Designing an antibody Fv against YfcL

The target is the YfcL protein of Gammaproteobacteria, possibly a single domain of it: MTTFAERADQLSDQLRELEHQAEDGDQLFFCAYLLGLLGLHSAVEGEGADAFDAHFLGALNETMADENMTESDQAAILALWQQVV

The starting design is an antibody Fv: VH: QVQLQQSGPRLVRPSQTLSLTCAISGDSVDNGFVRWSWIRQSPSRGLEWLGRTYFIFIWFNDYAVSVKSRITVNPDTSRNQFTLQLNSVTPEDTALYYCARKVRRPSDDDRRKFDYWGQGTLVTVSS VL: QSALTQPASVSGSPGQSITISCTGTSSDIGRNKDVNWYQQHPDKAPKVLLYEISKRPSGVSSRFSGSKSGNTASLTISGLQAEDQADYHCSSRERGNAWVFGGGTKLTVL

Backbone model:
């Protein structure tokens, strides 16, 4: 069973590769946003990739709402998230 | 208005650690939209990016390959500053050192400027 | 040595146009849009002139323009003026989010 830390590392590795390939600053920012939040949530104990992904998505949506992120940026970050899960 | 004020010793002996501080006013070291870098300049090598620190939920560091084994860049939120440590210096590390703020989302918006630099600190590595 | 290659010096007369080249590799200039130009007057810190190849920050004259082809970026200064006499540096993001600079070009306005 994959731990939360292992799942966060897997997703972060994919995001680092996308960040490496990014051609523009918006994509770089969106990758860093997800990488930072994954780093924050990798300390939460738990098991199961599906359980982590559900937990993280909830935290992601709550975080973006609290920061008054534009609808366009939220959609782009969620699309990037769907690309790596 | 953002200002970056550098401080630190100007003379360091070979094999010792070069340490510089960059104090920030008009912004926060944990501002997630910016990156805090150290850059140095010498006549023989021109400008050389050394590394950076930045905060997006956690702290990140990136370092140039040429100094990666010897460098540490640390933020200090309580003093609103960030530091450079470069270990095991040699005369080749003699340079004018700058700290700089760089904006990460490059677009036509003012928040995407890279253009806030410290005043520079000439550090000489000599016996 | 610098990671990006620039000519050591260029010169021009007031009112003319000049171009400064900056050649890198497929790991830096050839890879991405994060290519910047800096102007540096004597005894001052560099100041960003162009970012993302050709974009100008607020307050930078439209006389400054930039382009990129393959692994080479170019800064063009049209309508050359005496205050344009300075050092010009290119930079690029490279693989892995590091940055590299050119060796710098001294522009003399005759």

All structures and binding effects here are computed, not measured. Binder residues are labelled VH or VL and numbered sequentially along each chain, not by an antibody scheme.

At the start, CDR-H2 lies against a largely nonpolar helical surface. VH I56 touches target A32 and Y33, while VH F57, I58 and F60 together cover target Y33, L35, G36, L37, G39, L40 and T63. VH F33 rests on target F29, and VH R104 on target L28. In CDR-L3, VL R93 also touches target L28 and hydrogen-bonds to the backbone of A22, and VL N97 hydrogen-bonds to target E19. Each trial alters the parent sequence, meaning the best design so far, and is compared with it.

1. VH I56V shortens a CDR-H2 side chain that touches target A32 and Y33. According to the prediction, this makes the binder no better or worse at holding the target. Valine keeps only A32, while VH R104 gains target F29. The missing methyl group seems to matter little, and the parent sequence stands.

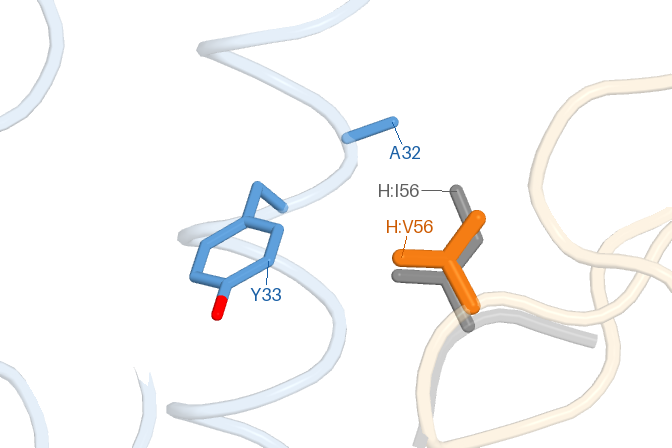
VH I56V beside target A32 and Y33, with the old side chain gray, the new one orange and target residues blue. In every panel, a dashed line is a polar contact in that particular model; the discussion ignores those that don't recur across predictions.

2. VL R95G removes a CDR-L3 side chain that only grazes target H20. Once it is in the sequence, affinity is expected to be higher. Glycine grazes H20 too, so contacts do not explain the gain, though added backbone freedom may help the loop settle. The substitution is carried forward.

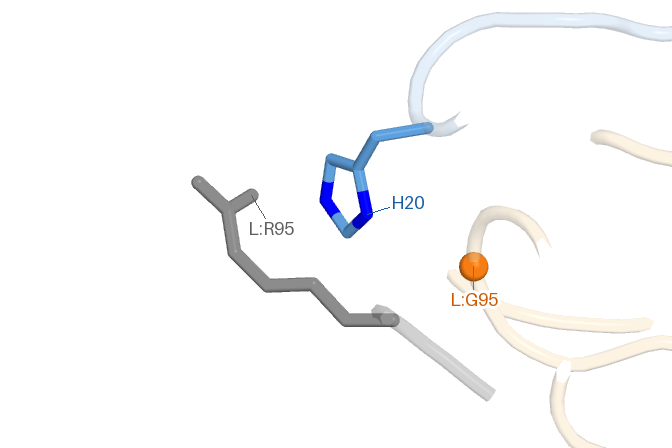
VL R95G beside target H20.

3. VH D109S replaces a CDR-H3 aspartate with no lasting target contact. If it is introduced, binding is predicted to improve. Serine makes no lasting contact either, so the cause may be indirect, perhaps a change in loop shape or less repulsion from this acidic target. It joins the parent sequence.

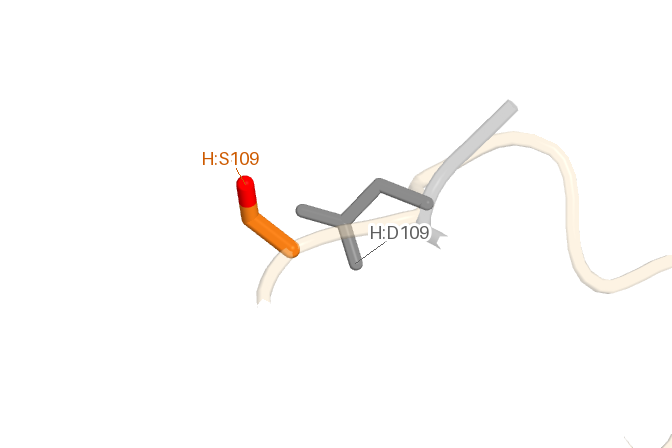
VH D109S, with the old binder laid onto the new pose and no target residue close enough to draw.

4. VH P106N replaces a CDR-H3 proline that now sits against target D26, F29, F30 and D73. According to the prediction, this makes the binder far worse at holding the target. Asparagine merely brushes D26, and VL R31 loses its hydrogen bond to the target H20 backbone. VH R105 gains target F29 and salt bridges to D26 and D73, but these apparently cannot replace the packing and rigidity of the ring. Proline stays.

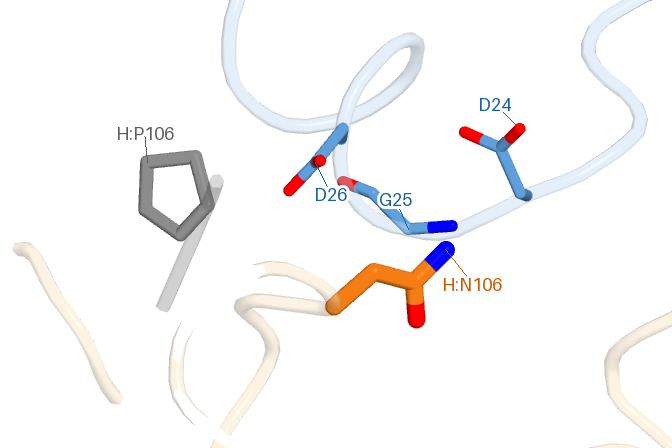
VH P106N near target D24, G25 and D26, with the old binder laid onto the new pose.

5. VH I56Y puts an aromatic ring where isoleucine touches target F29, A32 and Y33. Once it is in the sequence, computed affinity is much lower. Tyrosine touches the same three residues and VL K33 gains target D24, so contacts alone give no explanation. Since valine is tolerated, the site may be too tight for a ring. Isoleucine stays.

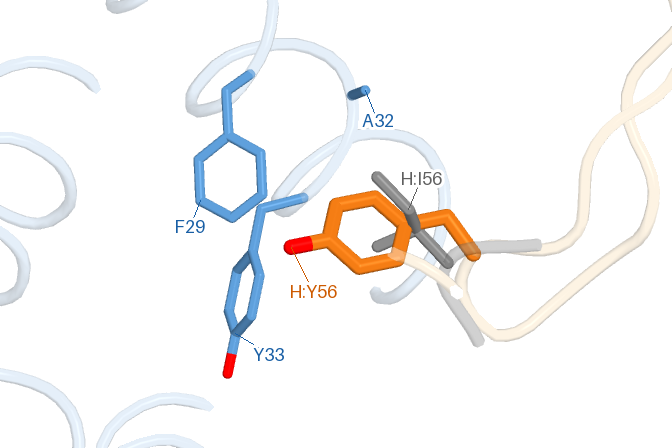
VH I56Y beside target F29, A32 and Y33.

6. VH R105P in CDR-H3 comes with VL D34S in CDR-L1. The arginine lightly touches target D26, and the aspartate skims target E23, G25 and L28. If both are introduced, binding is predicted to weaken greatly. The new proline has no stable contact, and serine skims only E23. VH R104 gains target F29, but VH P106 loses F29, F30 and D73. Adjacent prolines may distort the loop, although neither substitution is tested alone. Both are dropped.

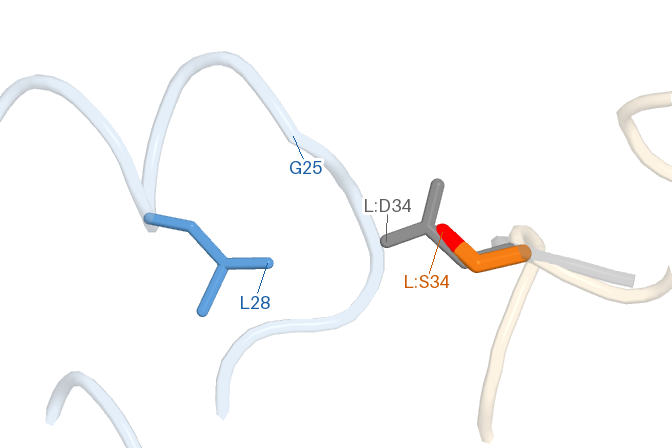
VL D34S beside target G25 and L28.

7. VL G96Q adds a side chain where CDR-L3 passes lightly over target E19, H20 and L28. According to the prediction, this makes the binder much worse at holding the target. Yet glutamine rests against H20 and hydrogen-bonds to its backbone, and VH F57 gains target L40. The added contacts may hide a cost in crowding or backbone strain. Glycine stays.

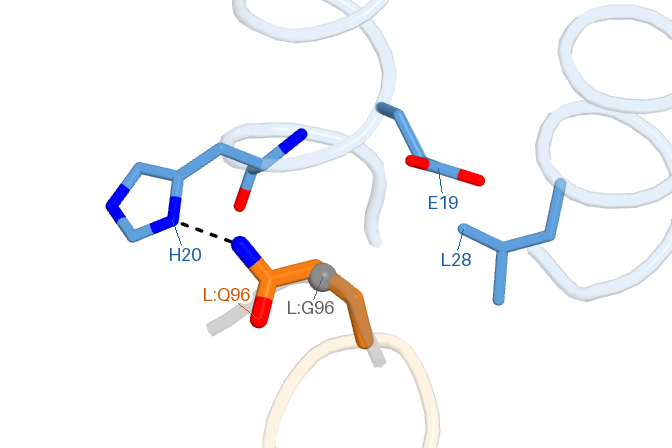
VL G96Q beside target E19, H20 and L28.

8. VH F33Y adds a hydroxyl to the CDR-H1 ring on target F29, and VL W99Q replaces a CDR-L3 tryptophan with no lasting target contact. Once both are in the sequence, affinity is expected to be higher. Tyrosine keeps F29, and glutamine does not engage the target. Elsewhere, VH F57 gains target L40, VH R104 gains target L28, and VL N32 gains target E23. This suggests better overall seating, though neither substitution can take the credit alone. Both are carried forward.

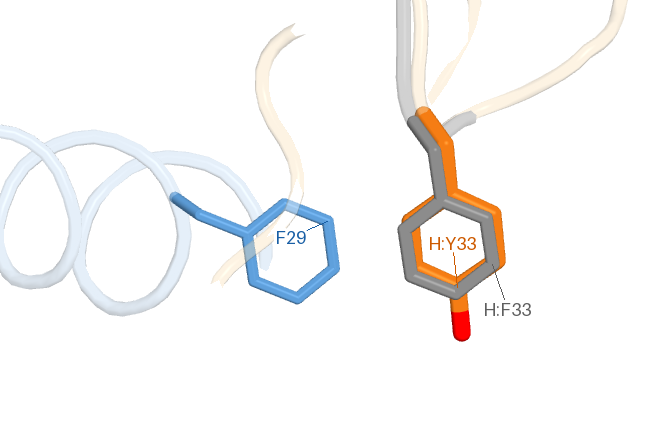
VH F33Y beside target F29.

9. VL R93V replaces the CDR-L3 arginine that hydrogen-bonds to the target A22 backbone and touches L28. If it is introduced, binding is predicted to weaken. Valine holds neither contact, and VL K33 loses its backbone hydrogen bond with target E23. New contacts from VL R31 to target E23 and VL G95 to target H20 do not compensate. Arginine's reach and hydrogen bonding probably matter here, and it is retained.

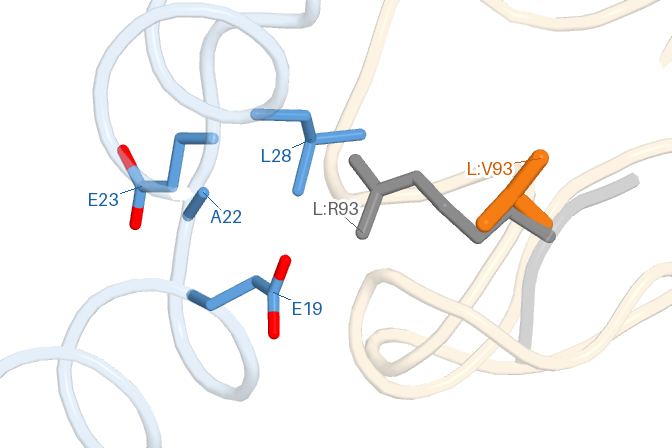
VL R93V beside target E19, A22, E23 and L28.

10. VH I56V returns in the updated parent sequence, where isoleucine touches target F29, A32 and Y33. According to the prediction, it again leaves the binder no better or worse at holding the target. Valine loses F29 but keeps the other two, which seems sufficient. The parent sequence stands.

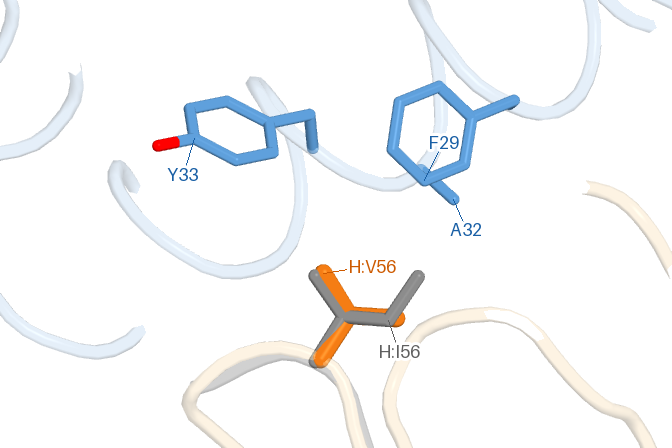
VH I56V beside target F29, A32 and Y33.

11. VH R111L replaces a CDR-H3 arginine salt-bridged to target D26, and VL A98I enlarges a CDR-L3 residue with no stable target contact. Once both are in the sequence, modelled affinity is essentially unchanged. Neither new side chain engages the target, and VH R104 loses target L28. A new hydrogen bond from the VH S107 backbone to target D26 may offset the lost bridge. Neither substitution is kept.

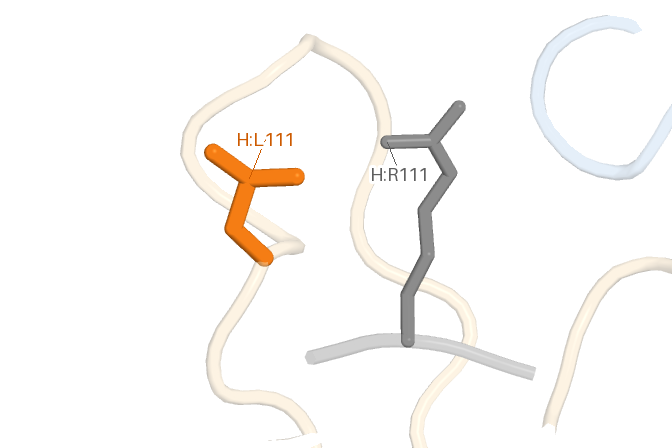
VH R111L, with the old binder laid onto the new pose and no target residue close enough to draw.

12. VH I56V, at the contact with target F29, A32 and Y33, is paired with VH D110S, at a CDR-H3 position with no lasting contact. If both are introduced, binding is predicted to stay about the same. Valine keeps A32 and Y33, serine stays unengaged, and VH F57 loses target L40. Removing a negative charge from this loop apparently does not always help. The pair is set aside.

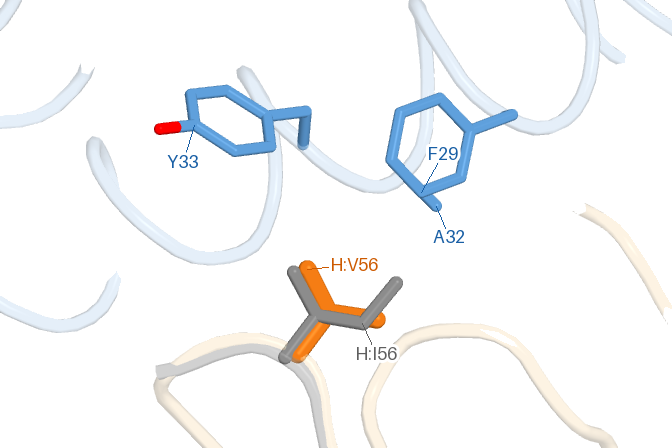
VH I56V with target F29, A32 and Y33.

13. VH G32I enlarges a CDR-H1 glycine that brushes target F29. According to the prediction, the binder holds the target about as well as before. Isoleucine only skims target F29, Y33 and E67, while VH S107 gains a hydrogen bond to target D73. There seems to be room here but little to gain, and the parent sequence stands.

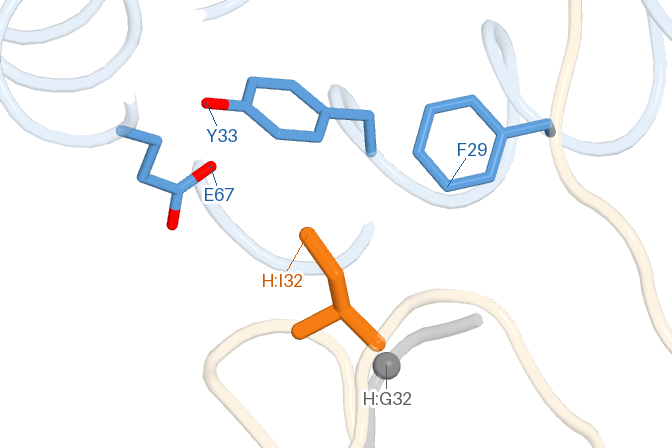
VH G32I beside target F29, Y33 and E67.

14. VL G96M puts a flexible, nonpolar side chain on the glycine that grazes target E19, H20 and L28. Once it is in the sequence, affinity is expected to be far lower. Methionine lies against H20, while VH R104 loses target L28 and VH P106 loses target D73. Polar and nonpolar replacements fare alike, suggesting that glycine's size or backbone freedom is what counts. Glycine stays.

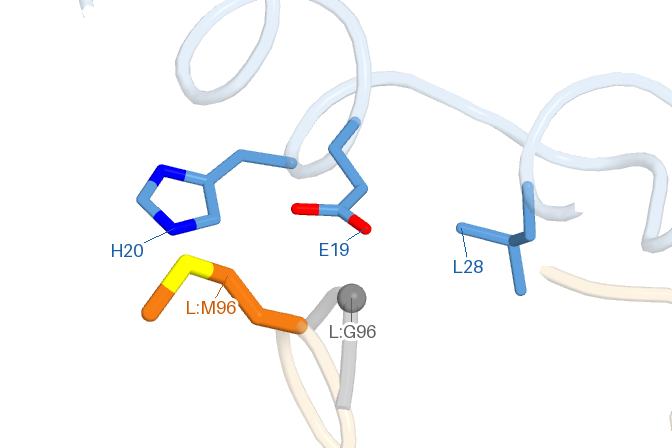
VL G96M beside target E19, H20 and L28.

15. VH G32M revisits the CDR-H1 glycine that brushes target F29. If it is introduced, binding is predicted to stay about the same. Methionine settles against target Y33 and E67, while VH R104 loses target L28. As with isoleucine, the extra bulk appears to be accommodated without benefit, and it is not kept.

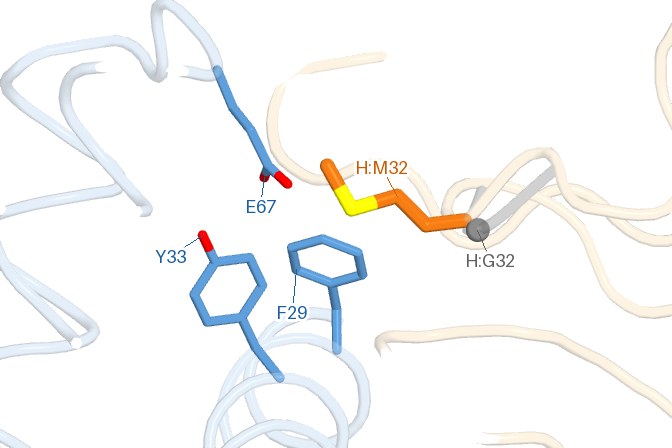
VH G32M beside target F29, Y33 and E67.

16. VH Y33I exchanges the CDR-H1 ring on target F29 for a branched aliphatic side chain. According to the prediction, this makes the binder far worse at holding the target. Isoleucine makes no lasting contact, VH R104 loses target L28, and VH P106 loses target F30 and D73, although VH R105 gains target F29 and a salt bridge to D73. The ring probably both covers F29 and helps position CDR-H3. Tyrosine stays.

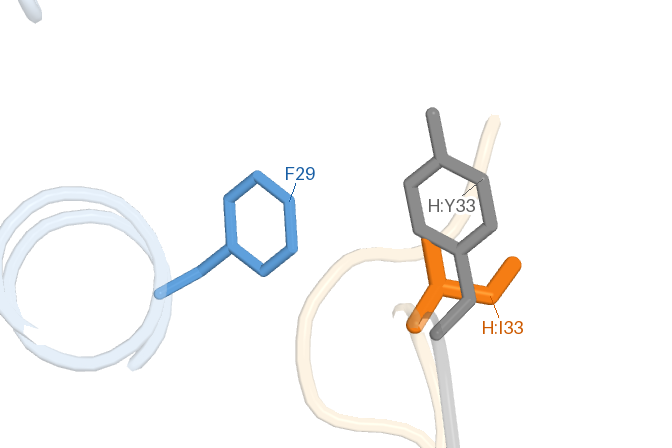
VH Y33I beside target F29.

17. VH Y33V removes the same ring from target F29, while VH R104W replaces the CDR-H3 arginine on target L28. Once both are in the sequence, computed affinity is about unchanged. Valine does not engage the target, but tryptophan covers L28, F29 and A32. VH R105 gains target F29, VL K33 a salt bridge to target D24, and VL R93 a hydrogen bond to the target E23 backbone, while VH P106 loses target D73. Tryptophan may supply the missing aromatic packing, though neither substitution is tested alone. The parent sequence stands.

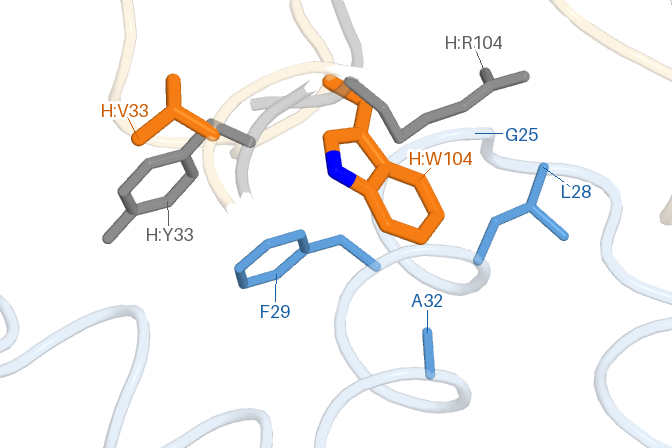
VH R104W and VH Y33V beside target G25, L28, F29 and A32.

The best design overall comes from trial 8 and carries VH F33Y, VH D109S, VL R95G and VL W99Q. It is predicted to bind far better than the starting design, and its interface is modelled with confidence.

Its sequence is: VH: QVQLQQSGPRLVRPSQTLSLTCAISGDSVDNGYVRWSWIRQSPSRGLEWLGRTYFIFIWFNDYAVSVKSRITVNPDTSRNQFTLQLNSVTPEDTALYYCARKVRRPSDSDRRKFDYWGQGTLVTVSS VL: QSALTQPASVSGSPGQSITISCTGTSSDIGRNKDVNWYQQHPDKAPKVLLYEISKRPSGVSSRFSGSKSGNTASLTISGLQAEDQADYHCSSREGGNAQVFGGGTKLTVL

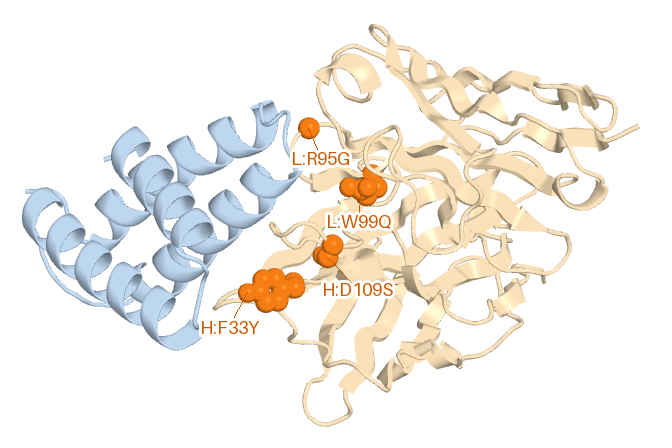
The whole final complex, with the target pale blue, the binder pale orange and side chains that differ from the start as orange spheres.

Against this target, the predictions favor nonpolar packing on the helical surface from L28 to L40, with polar contacts along E19 to D26. VH F57, I58 and F60 cover the area around target G36, although none is varied here. VH position 56 suits a compact branched side chain, isoleucine or valine. Target F29 appears to want an aromatic partner, supplied at VH position 33 or perhaps by tryptophan at VH position 104, together with proline at VH position 106.

On the polar side, the predictions favor arginine at VL position 93 to reach the target A22 backbone, and glycine at VL positions 95 and 96. VL R31, K33 and N97 add hydrogen bonds, and VH R112 forms salt bridges to target D24 and D26, all untested by substitution. The bridge from VH R111 seems replaceable. Serine at VH position 109 is favored despite making no lasting contact.

The changes to avoid, as modelled, are tyrosine at VH position 56, long side chains at VL position 96, shortening VL R93 to valine, replacing VH P106, combining VH R105P with VL D34S, and removing the ring at VH position 33 without supplying another. Extra contacts alone are a poor guide, since those at VH position 32 bring no predicted gain and those at VL position 96 accompany a large predicted loss.